# A nanobody against a Clostridiaceae TetR family regulatory protein

Target: MPKKTFFYLQKEKQDRIIDSAILQFSKVHYNKVTIDSIVEGAKIPKGSFYQYFKNKDDLYEYIFSQIGDEKKEVIENLRKNIGKINFKEYVIMMLQEGQKYEEKDVTLLELKSKFINQCPQELRKKILKNEIAKSYMLLEDIITDYINKGELRKDLKVDKAAYMITSCIISLENYDGVEKFEEIISDILDILINGIK

Starting nanobody: QVQLVESGGGLVQAGGSLRLSCAASGRTDSIRRMGWFRQAPGKEREFVAVVYLAIGGTDYAHSVKGRFTISRDNAKNTVYLQMNSLKPEDTAVYYCAVSLRLLGPSSFPYWGQGTQVTVSS

The predicted pose of the binder on its target:
Amino acid sequence: MPKKTFFYLQKEKQDRIIDSAILQFSKVHYNKVTIDSIVEGAKIPKGSFYQYFKNKDDLYEYIFSQIGDEKKEVIENLRKNIGKINFKEYVIMMLQEGQKYEEKDVTLLELKSKFINQCPQELRKKILKNEIAKSYMLLEDIITDYINKGELRKDLKVDKAAYMITSCIISLENYDGVEKFEEIISDILDILINGIK
Amino acid sequence: QVQLVESGGGLVQAGGSLRLSCAASGRTDSIRRMGWFRQAPGKEREFVAVVYLAIGGTDYAHSVKGRFTISRDNAKNTVYLQMNSLKPEDTAVYYCAVSLRLLGPSSFPYWGQGTQVTVSS
């Protein structure tokens, strides 16, 4: 995460640093991205990088945090639909909106690909933990809203339900089925909502 | 508000070249990215190219890399798309768009009216 000095920079300089880093991390193998390349692209002195970030991992982590916050904002706008759709429909719509957010931006698709395939395991786990926490909070709130509507059981362990749904979503890339994404999620949600007895 | 005006579309033979322009006006001080999208008949609108105004960095769809070049003027209010080695598959309406956000297609709130590019075989 950035040092406090980063946030005192003029927005234009913040933007140069972030935009340079996004381009490097999207186009270059993670292990080959250098601080020198980032500062050159941002047109800042090499030494000033360390005034703002501890290392390239801090900057990488911050970029994914910002992307996650923007995605969260888009998804939060869906809460207006709570009275109009059921819980299962809401979760599917939330995932569809998240996927749309990512699929039509080439830079974001390349960042995601490199995150999955080239990011060091410890850094990937740290970033996922932070971004997964945002998903837990969103789902806990929505589950609570649907409990209050009477659609979900009052005795539901909300934190565990949010954990199960989030865990299934995160692991979908490892699911070896041929079904469409929406079909897989719908089946999983049906099992979760109805139980296995 | 931001207003966008595209120009430079037309009819060209395969292998030919065109240069598109997009002039931005209005409240341009918040623009982070300017880009080009295209929509062929019966297809969804797709990303073509983007320039990051703060640093001048660029990115491209895989289908146009090496053939198309996005660039900007020094005032950062006009962007260009140089299209070389055009193919019939490049036939589409080309739209200029601006982004006030870091990433994501939902971050392109302002669009031009589009300019037709037709590539004959």

The site was mostly helical. Binder CDR1 and CDR2 met target Asp15, Arg16, Asp19 and Leu23, while CDR3 reached hydrophobic target residues Ile22, Ile67 and Leu108, near acidic Glu70 and Asp105. Numbering is sequential along each chain.

All structures and binding effects were computed, not measured. Each mutant was built on and compared with the reference, the best design so far.

## Arg32Lys + Ile55Leu + Gly104Leu

Arg32Lys + Ile55Leu + Gly104Leu sharply worsened predicted affinity. In the reference, Arg32 formed salt bridges with target Asp15 and Asp19, Ile55 touched target Arg16 and Leu23, and Gly104's backbone hydrogen-bonded to target Asp105. The mutant could not be placed reliably, leaving the cause unresolved.

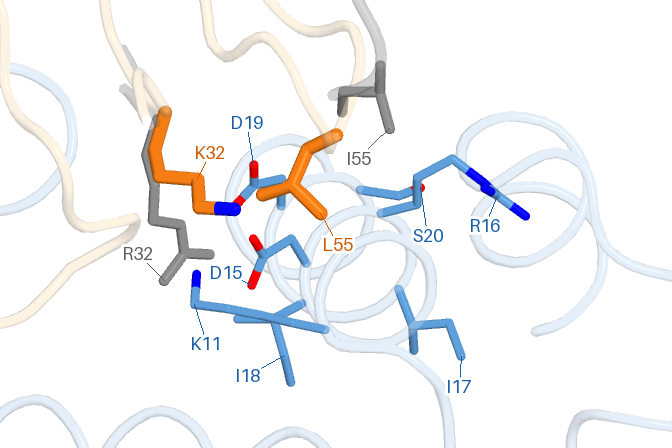
Ile55Leu and Arg32Lys near target Asp15, Arg16 and Asp19, with old side chains gray, new ones orange and target residues blue. Each close-up shows one of several predicted models, with close polar atoms joined by dashes; some don't hold up in repeat predictions, and the text doesn't count them.

## Ala54Ser

With Ala54Ser in place, the binder was predicted to outperform the reference. This CDR2 residue kept its contacts with target Asp15 and Arg16 and gained a hydrogen bond to target Asp19. A hydroxyl probably supplied that carboxylate with a partner while adding little bulk. The mutant became the reference.

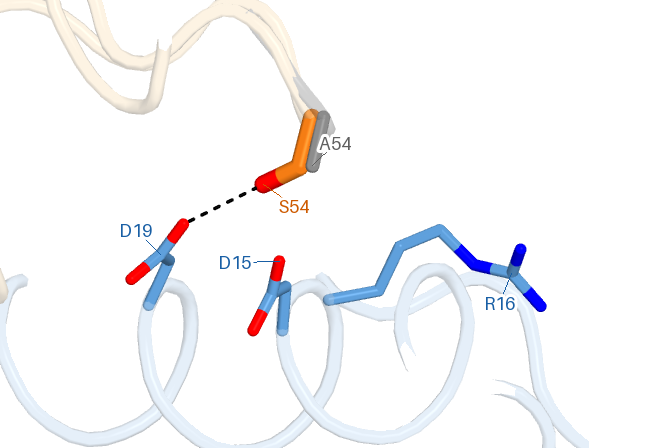
Ala54Ser with target Asp15, Arg16 and Asp19.

## Tyr52Gly + Leu103Ile

The binder with Tyr52Gly + Leu103Ile fell far below the reference in predicted binding. Tyr52 had rested against target Asp19 and Leu23, and Leu103 against target Ile67, Thr107 and Leu108. No dependable pose emerged; removing the ring, moving the side-chain branch, or both could have been responsible.

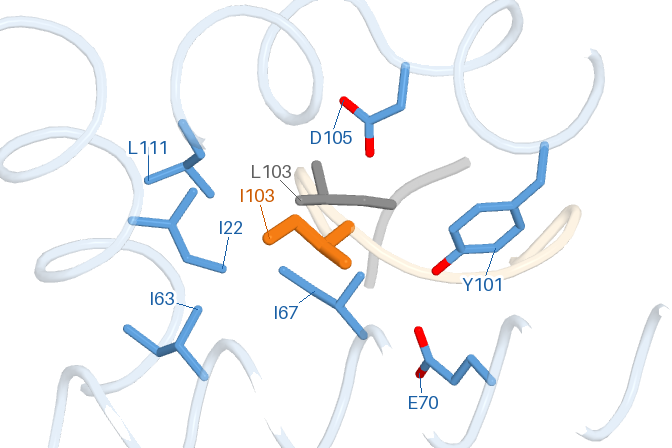
Leu103Ile with target Ile22, Ile67 and Glu70.

## Tyr52Phe

Following Tyr52Phe, the binder was expected to bind more tightly. The ring stayed against target Asp19 and Leu23 and now reached target Ile22, suggesting that this partly hydrophobic patch preferred a ring without a hydroxyl. CDR3 also adjusted, with Gly104's backbone bond moving from target Asp105 to Glu70. The mutation was kept.

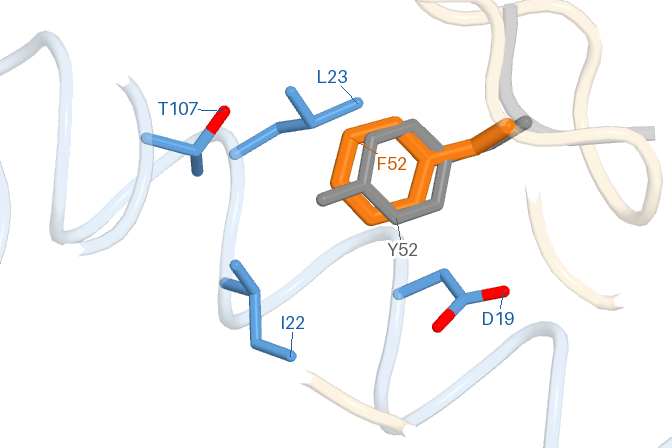
Tyr52Phe with target Asp19, Ile22 and Leu23.

## Leu103Arg

Leu103Arg caused a large drop in predicted affinity. Leucine had nestled among target Ile22, Ile67, Thr107 and Leu108, whereas arginine only grazed target Glu70. Neighboring binder Leu102 also lost contacts. A long, charged side chain apparently could not settle into this hydrophobic pocket.

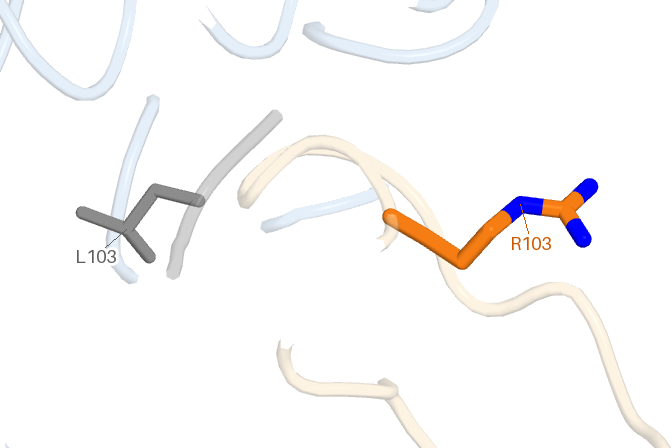
Close-up of Leu103Arg.

## Ser106Gly

With Ser106Gly in place, modelled binding roughly matched the reference. This CDR3 serine had only brushed target Val74 and Glu97, and glycine brushed target Tyr101. There was seemingly little to lose at this stage. The reference stayed unchanged.

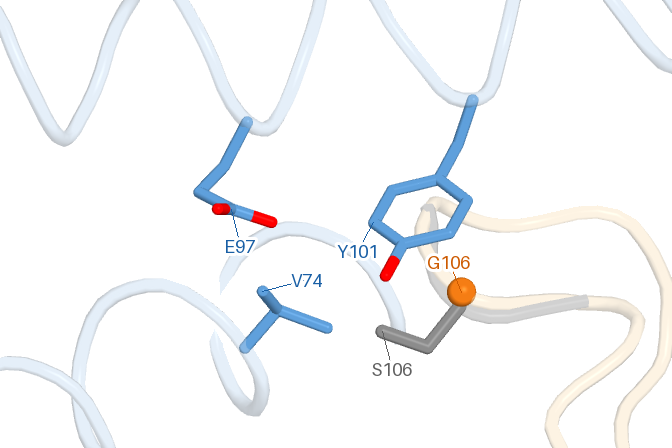
Ser106Gly with target Val74, Glu97 and Tyr101.

## Ile55Thr + Asp59Gln

The binder with Ile55Thr + Asp59Gln was predicted to underperform the reference. In CDR2, Thr55 kept target Arg16 and Ser20 but lost Asp19 and Leu23. Gln59 retained the hydrogen bond to target Thr107 and removed a like charge near target Glu110. Reduced nonpolar contact may have outweighed that relief, though neither mutation was tested alone.

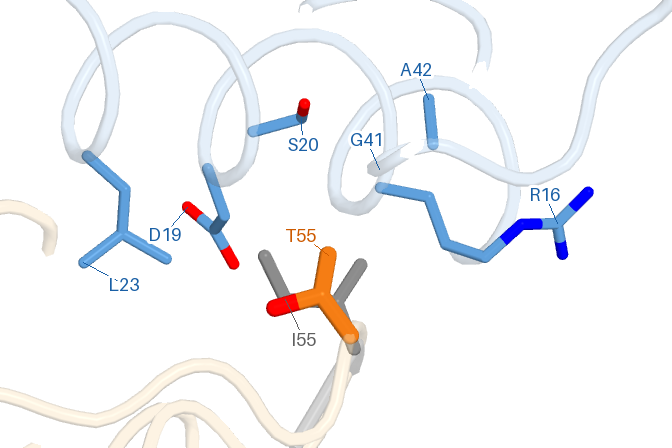
Ile55Thr with target Arg16, Asp19, Ser20 and Leu23.

## Arg33His + Phe52Asn + Leu103Tyr

Following Arg33His + Phe52Asn + Leu103Tyr, the binder was expected to bind far less tightly. The mutations replaced CDR1's salt-bridge partner for target Asp105, the ring against target Leu23 and the pocket leucine. With no trustworthy pose, their effects could not be separated.

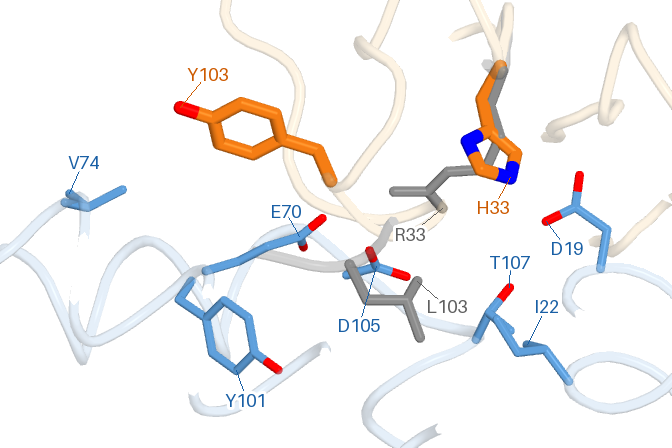
Leu103Tyr and Arg33His with target Ile22, Glu70 and Asp105.

## Leu103His

Leu103His worsened predicted affinity. Histidine still touched target Ile67 and Leu108, but lost target Ile22 and Thr107 and the backbone bond to target Glu70. A flat, polar ring seemed to fill the pocket only partly.

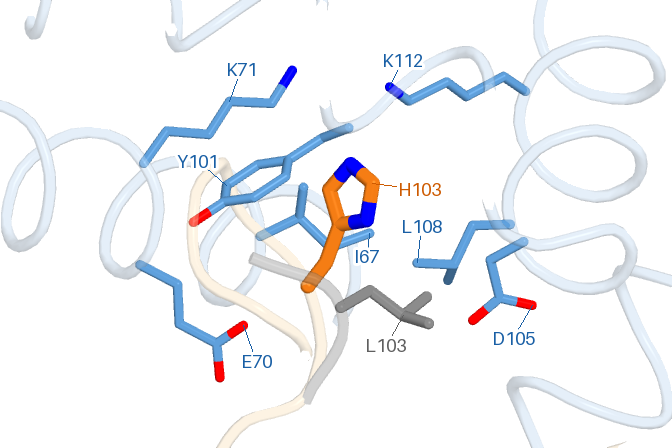
Leu103His with target Ile67, Glu70 and Leu108.

## Phe52Leu + Gly104Ser + Ser107Leu

With Phe52Leu + Gly104Ser + Ser107Leu in place, predicted binding fell far short of the reference. Phe52 had covered target Ile22 and Leu23, while Gly104 and Ser107 had hydrogen-bonded to target Glu70 and Asp105, respectively. The mutant's placement was too uncertain to show which change mattered.

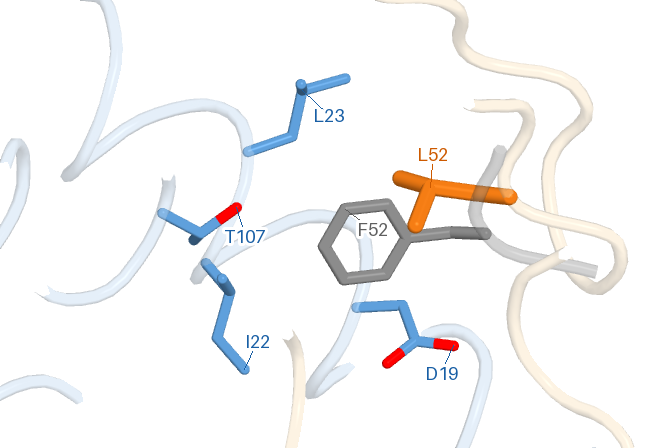
Phe52Leu with target Asp19, Ile22 and Leu23.

## Arg101Lys + Pro105Ala + Ser107Asn

The binder with Arg101Lys + Pro105Ala + Ser107Asn was predicted to outbind the reference. Lys101 preserved the salt bridge to target Glu73. Ala105 gave up proline's contact with target Val74, but touched target Lys104 and formed a backbone-to-backbone hydrogen bond with target Tyr101. Asn107 traded a bond to target Asp105 for contact with that tyrosine, and Gly104's backbone returned to target Asp105.

Replacing proline frees a backbone NH, which may have helped CDR3 settle, but no mutation was isolated. All three were carried forward.

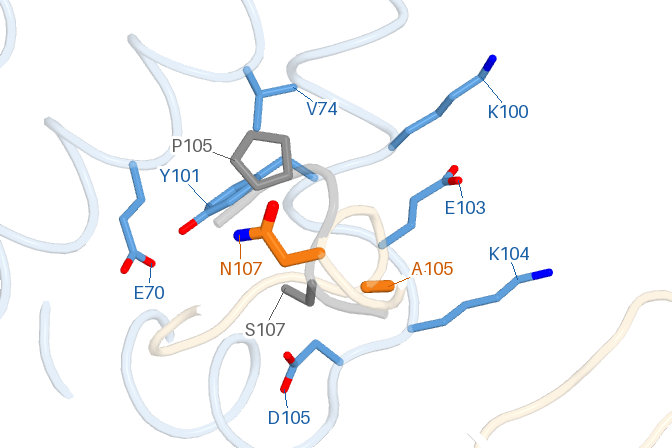
Pro105Ala and Ser107Asn with target Tyr101, Lys104 and Asp105.

## Leu53Val

Following Leu53Val, the binder was expected to bind much less tightly. Neither side chain at this CDR2 position made lasting contact with the target, yet binder framework residues Glu44 and Arg45 lost their bonds to target Lys104. Leucine may have supported the loop's shape; local contacts did not explain the drop.

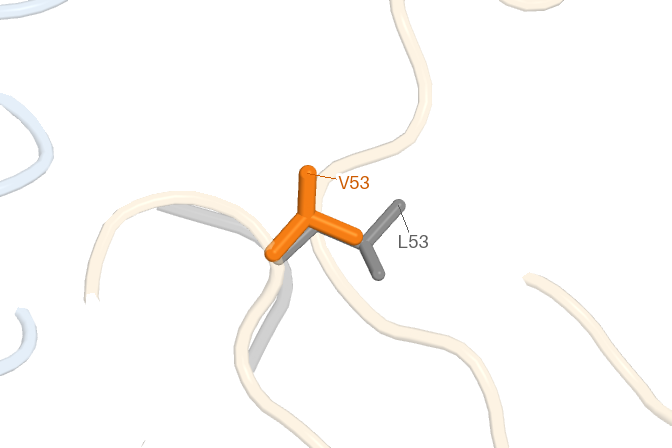
Close-up of Leu53Val.

## Ile55Val + Pro109Ala

Ile55Val + Pro109Ala improved predicted affinity. Val55 kept target Arg16 and Asp19 while losing Ser20 and Leu23. Position 109, in CDR3, had no persistent target contact before or after, but binder Ser106 gained a hydrogen bond to target Glu97. The benefit may have come through loop shape, though neither mutation could be credited alone. This mutant became the reference.

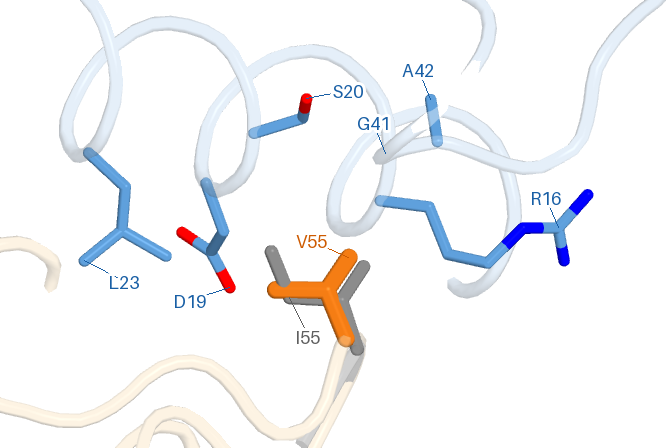
Ile55Val with target Arg16, Asp19, Ser20 and Leu23.

## Val55Trp

With Val55Trp in place, the binder was predicted to underperform the reference by a wide margin. Valine had sat against target Arg16 and Asp19; with tryptophan, no credible pose was found. The indole was probably too bulky for this spot on the helix.

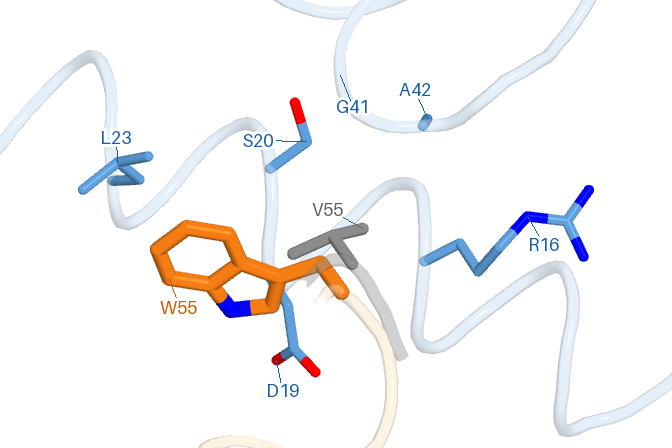
Val55Trp with target Arg16, Asp19 and Leu23.

## Asp59Thr + Leu102Val + Leu103Glu

The binder with Asp59Thr + Leu102Val + Leu103Glu fell far behind the reference in modelled binding. Thr59 lost the hydrogen bond to target Thr107, Val102 lost leucine's hold on target Ile18, Ile22 and Gln66, and Glu103 left the pocket, merely skimming target Glu70. The pose shifted, and new polar bonds elsewhere did not compensate. Losing both hydrophobic anchors was a plausible cause.

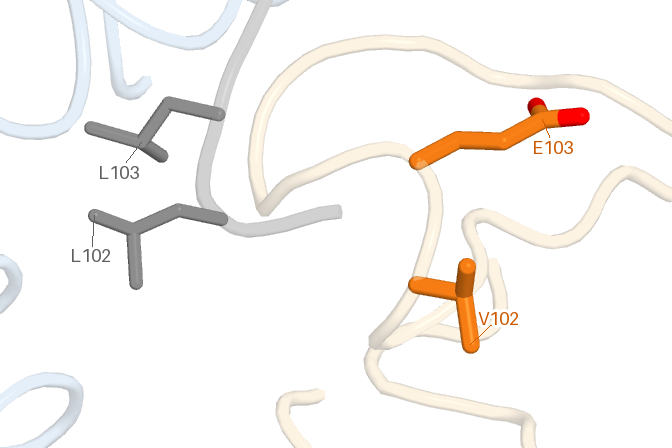
Close-up of Leu103Glu and Leu102Val.

## Val50Tyr

Following Val50Tyr, the binder was expected to bind about as tightly as the reference. This CDR2 valine had scarcely reached target Thr107, whereas tyrosine hydrogen-bonded to target Asp105 and Thr107 and leaned on target Val106. The cost of stripping water from polar groups may have offset the new bonds. The mutation was not kept.

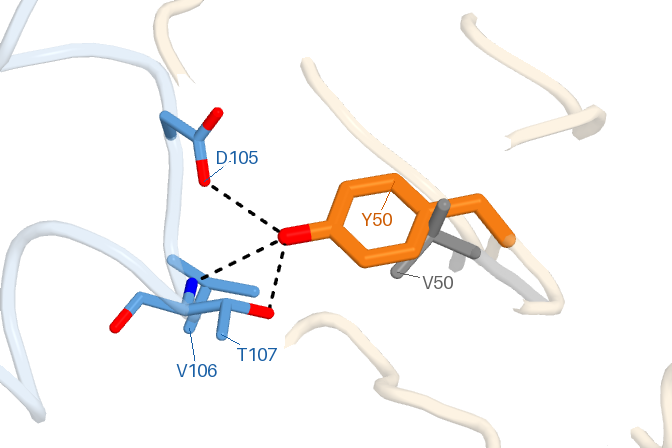
Val50Tyr with target Asp105, Val106 and Thr107.

## Leu103Tyr

Leu103Tyr greatly worsened predicted affinity. Like histidine, tyrosine kept target Ile67 and Leu108 but lost Ile22 and Thr107. Its backbone bond moved from target Tyr101 to Glu70, and binder Gly104 let go of target Asp105. The larger ring probably fitted poorly and displaced the loop.

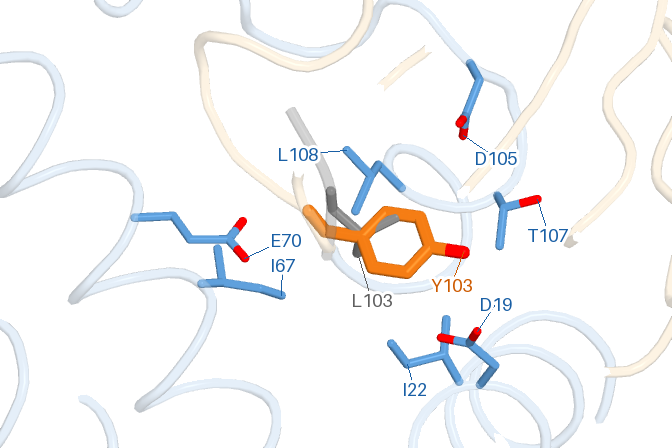
Leu103Tyr with target Ile22, Ile67, Thr107 and Leu108.

## What this target wants from a binder

The best design carried Tyr52Phe + Ala54Ser + Ile55Val + Arg101Lys + Pro105Ala + Ser107Asn + Pro109Ala. It had a confidently modelled interface and far better predicted binding than the start.

Final nanobody: QVQLVESGGGLVQAGGSLRLSCAASGRTDSIRRMGWFRQAPGKEREFVAVVFLSVGGTDYAHSVKGRFTISRDNAKNTVYLQMNSLKPEDTAVYYCAVSLKLLGASNFAYWGQGTQVTVSS

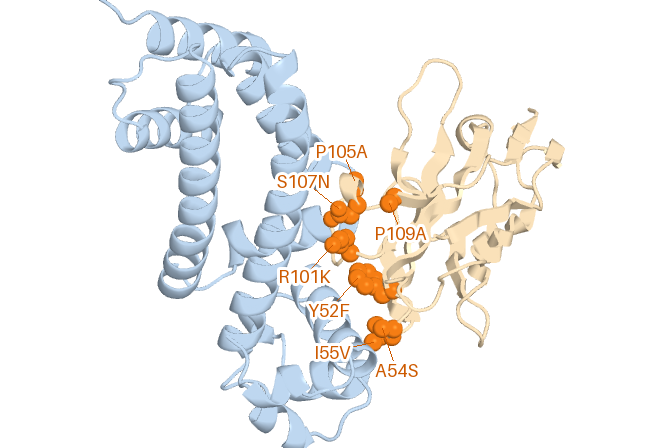
The final complex, with the target pale blue, the binder pale orange and side chains that differ from the start as orange spheres.

The predictions favored a hydrophobic center: binder Leu103 among target Ile22, Ile67 and Leu108, with Leu102 alongside and Phe52 against target Ile22 and Leu23. In CDR2, they favored a small hydrogen-bond donor at 54 for target Asp19 and a modest aliphatic side chain at 55.

Around that center, the best design paired binder Arg32 with target Asp15 and Asp19, Arg33 with target Asp105, Lys101 with target Glu73, and Glu44 with target Lys104. Binder Gly104 and Ala105 supplied backbone hydrogen bonds, although their individual worth was not isolated.

The predictions argued against charged or aromatic residues at binder position 103, tryptophan at 55, and shortening Leu53 to valine despite its lack of steady target contact. Extra hydrogen bonds, as at position 50, did not by themselves ensure better predicted binding.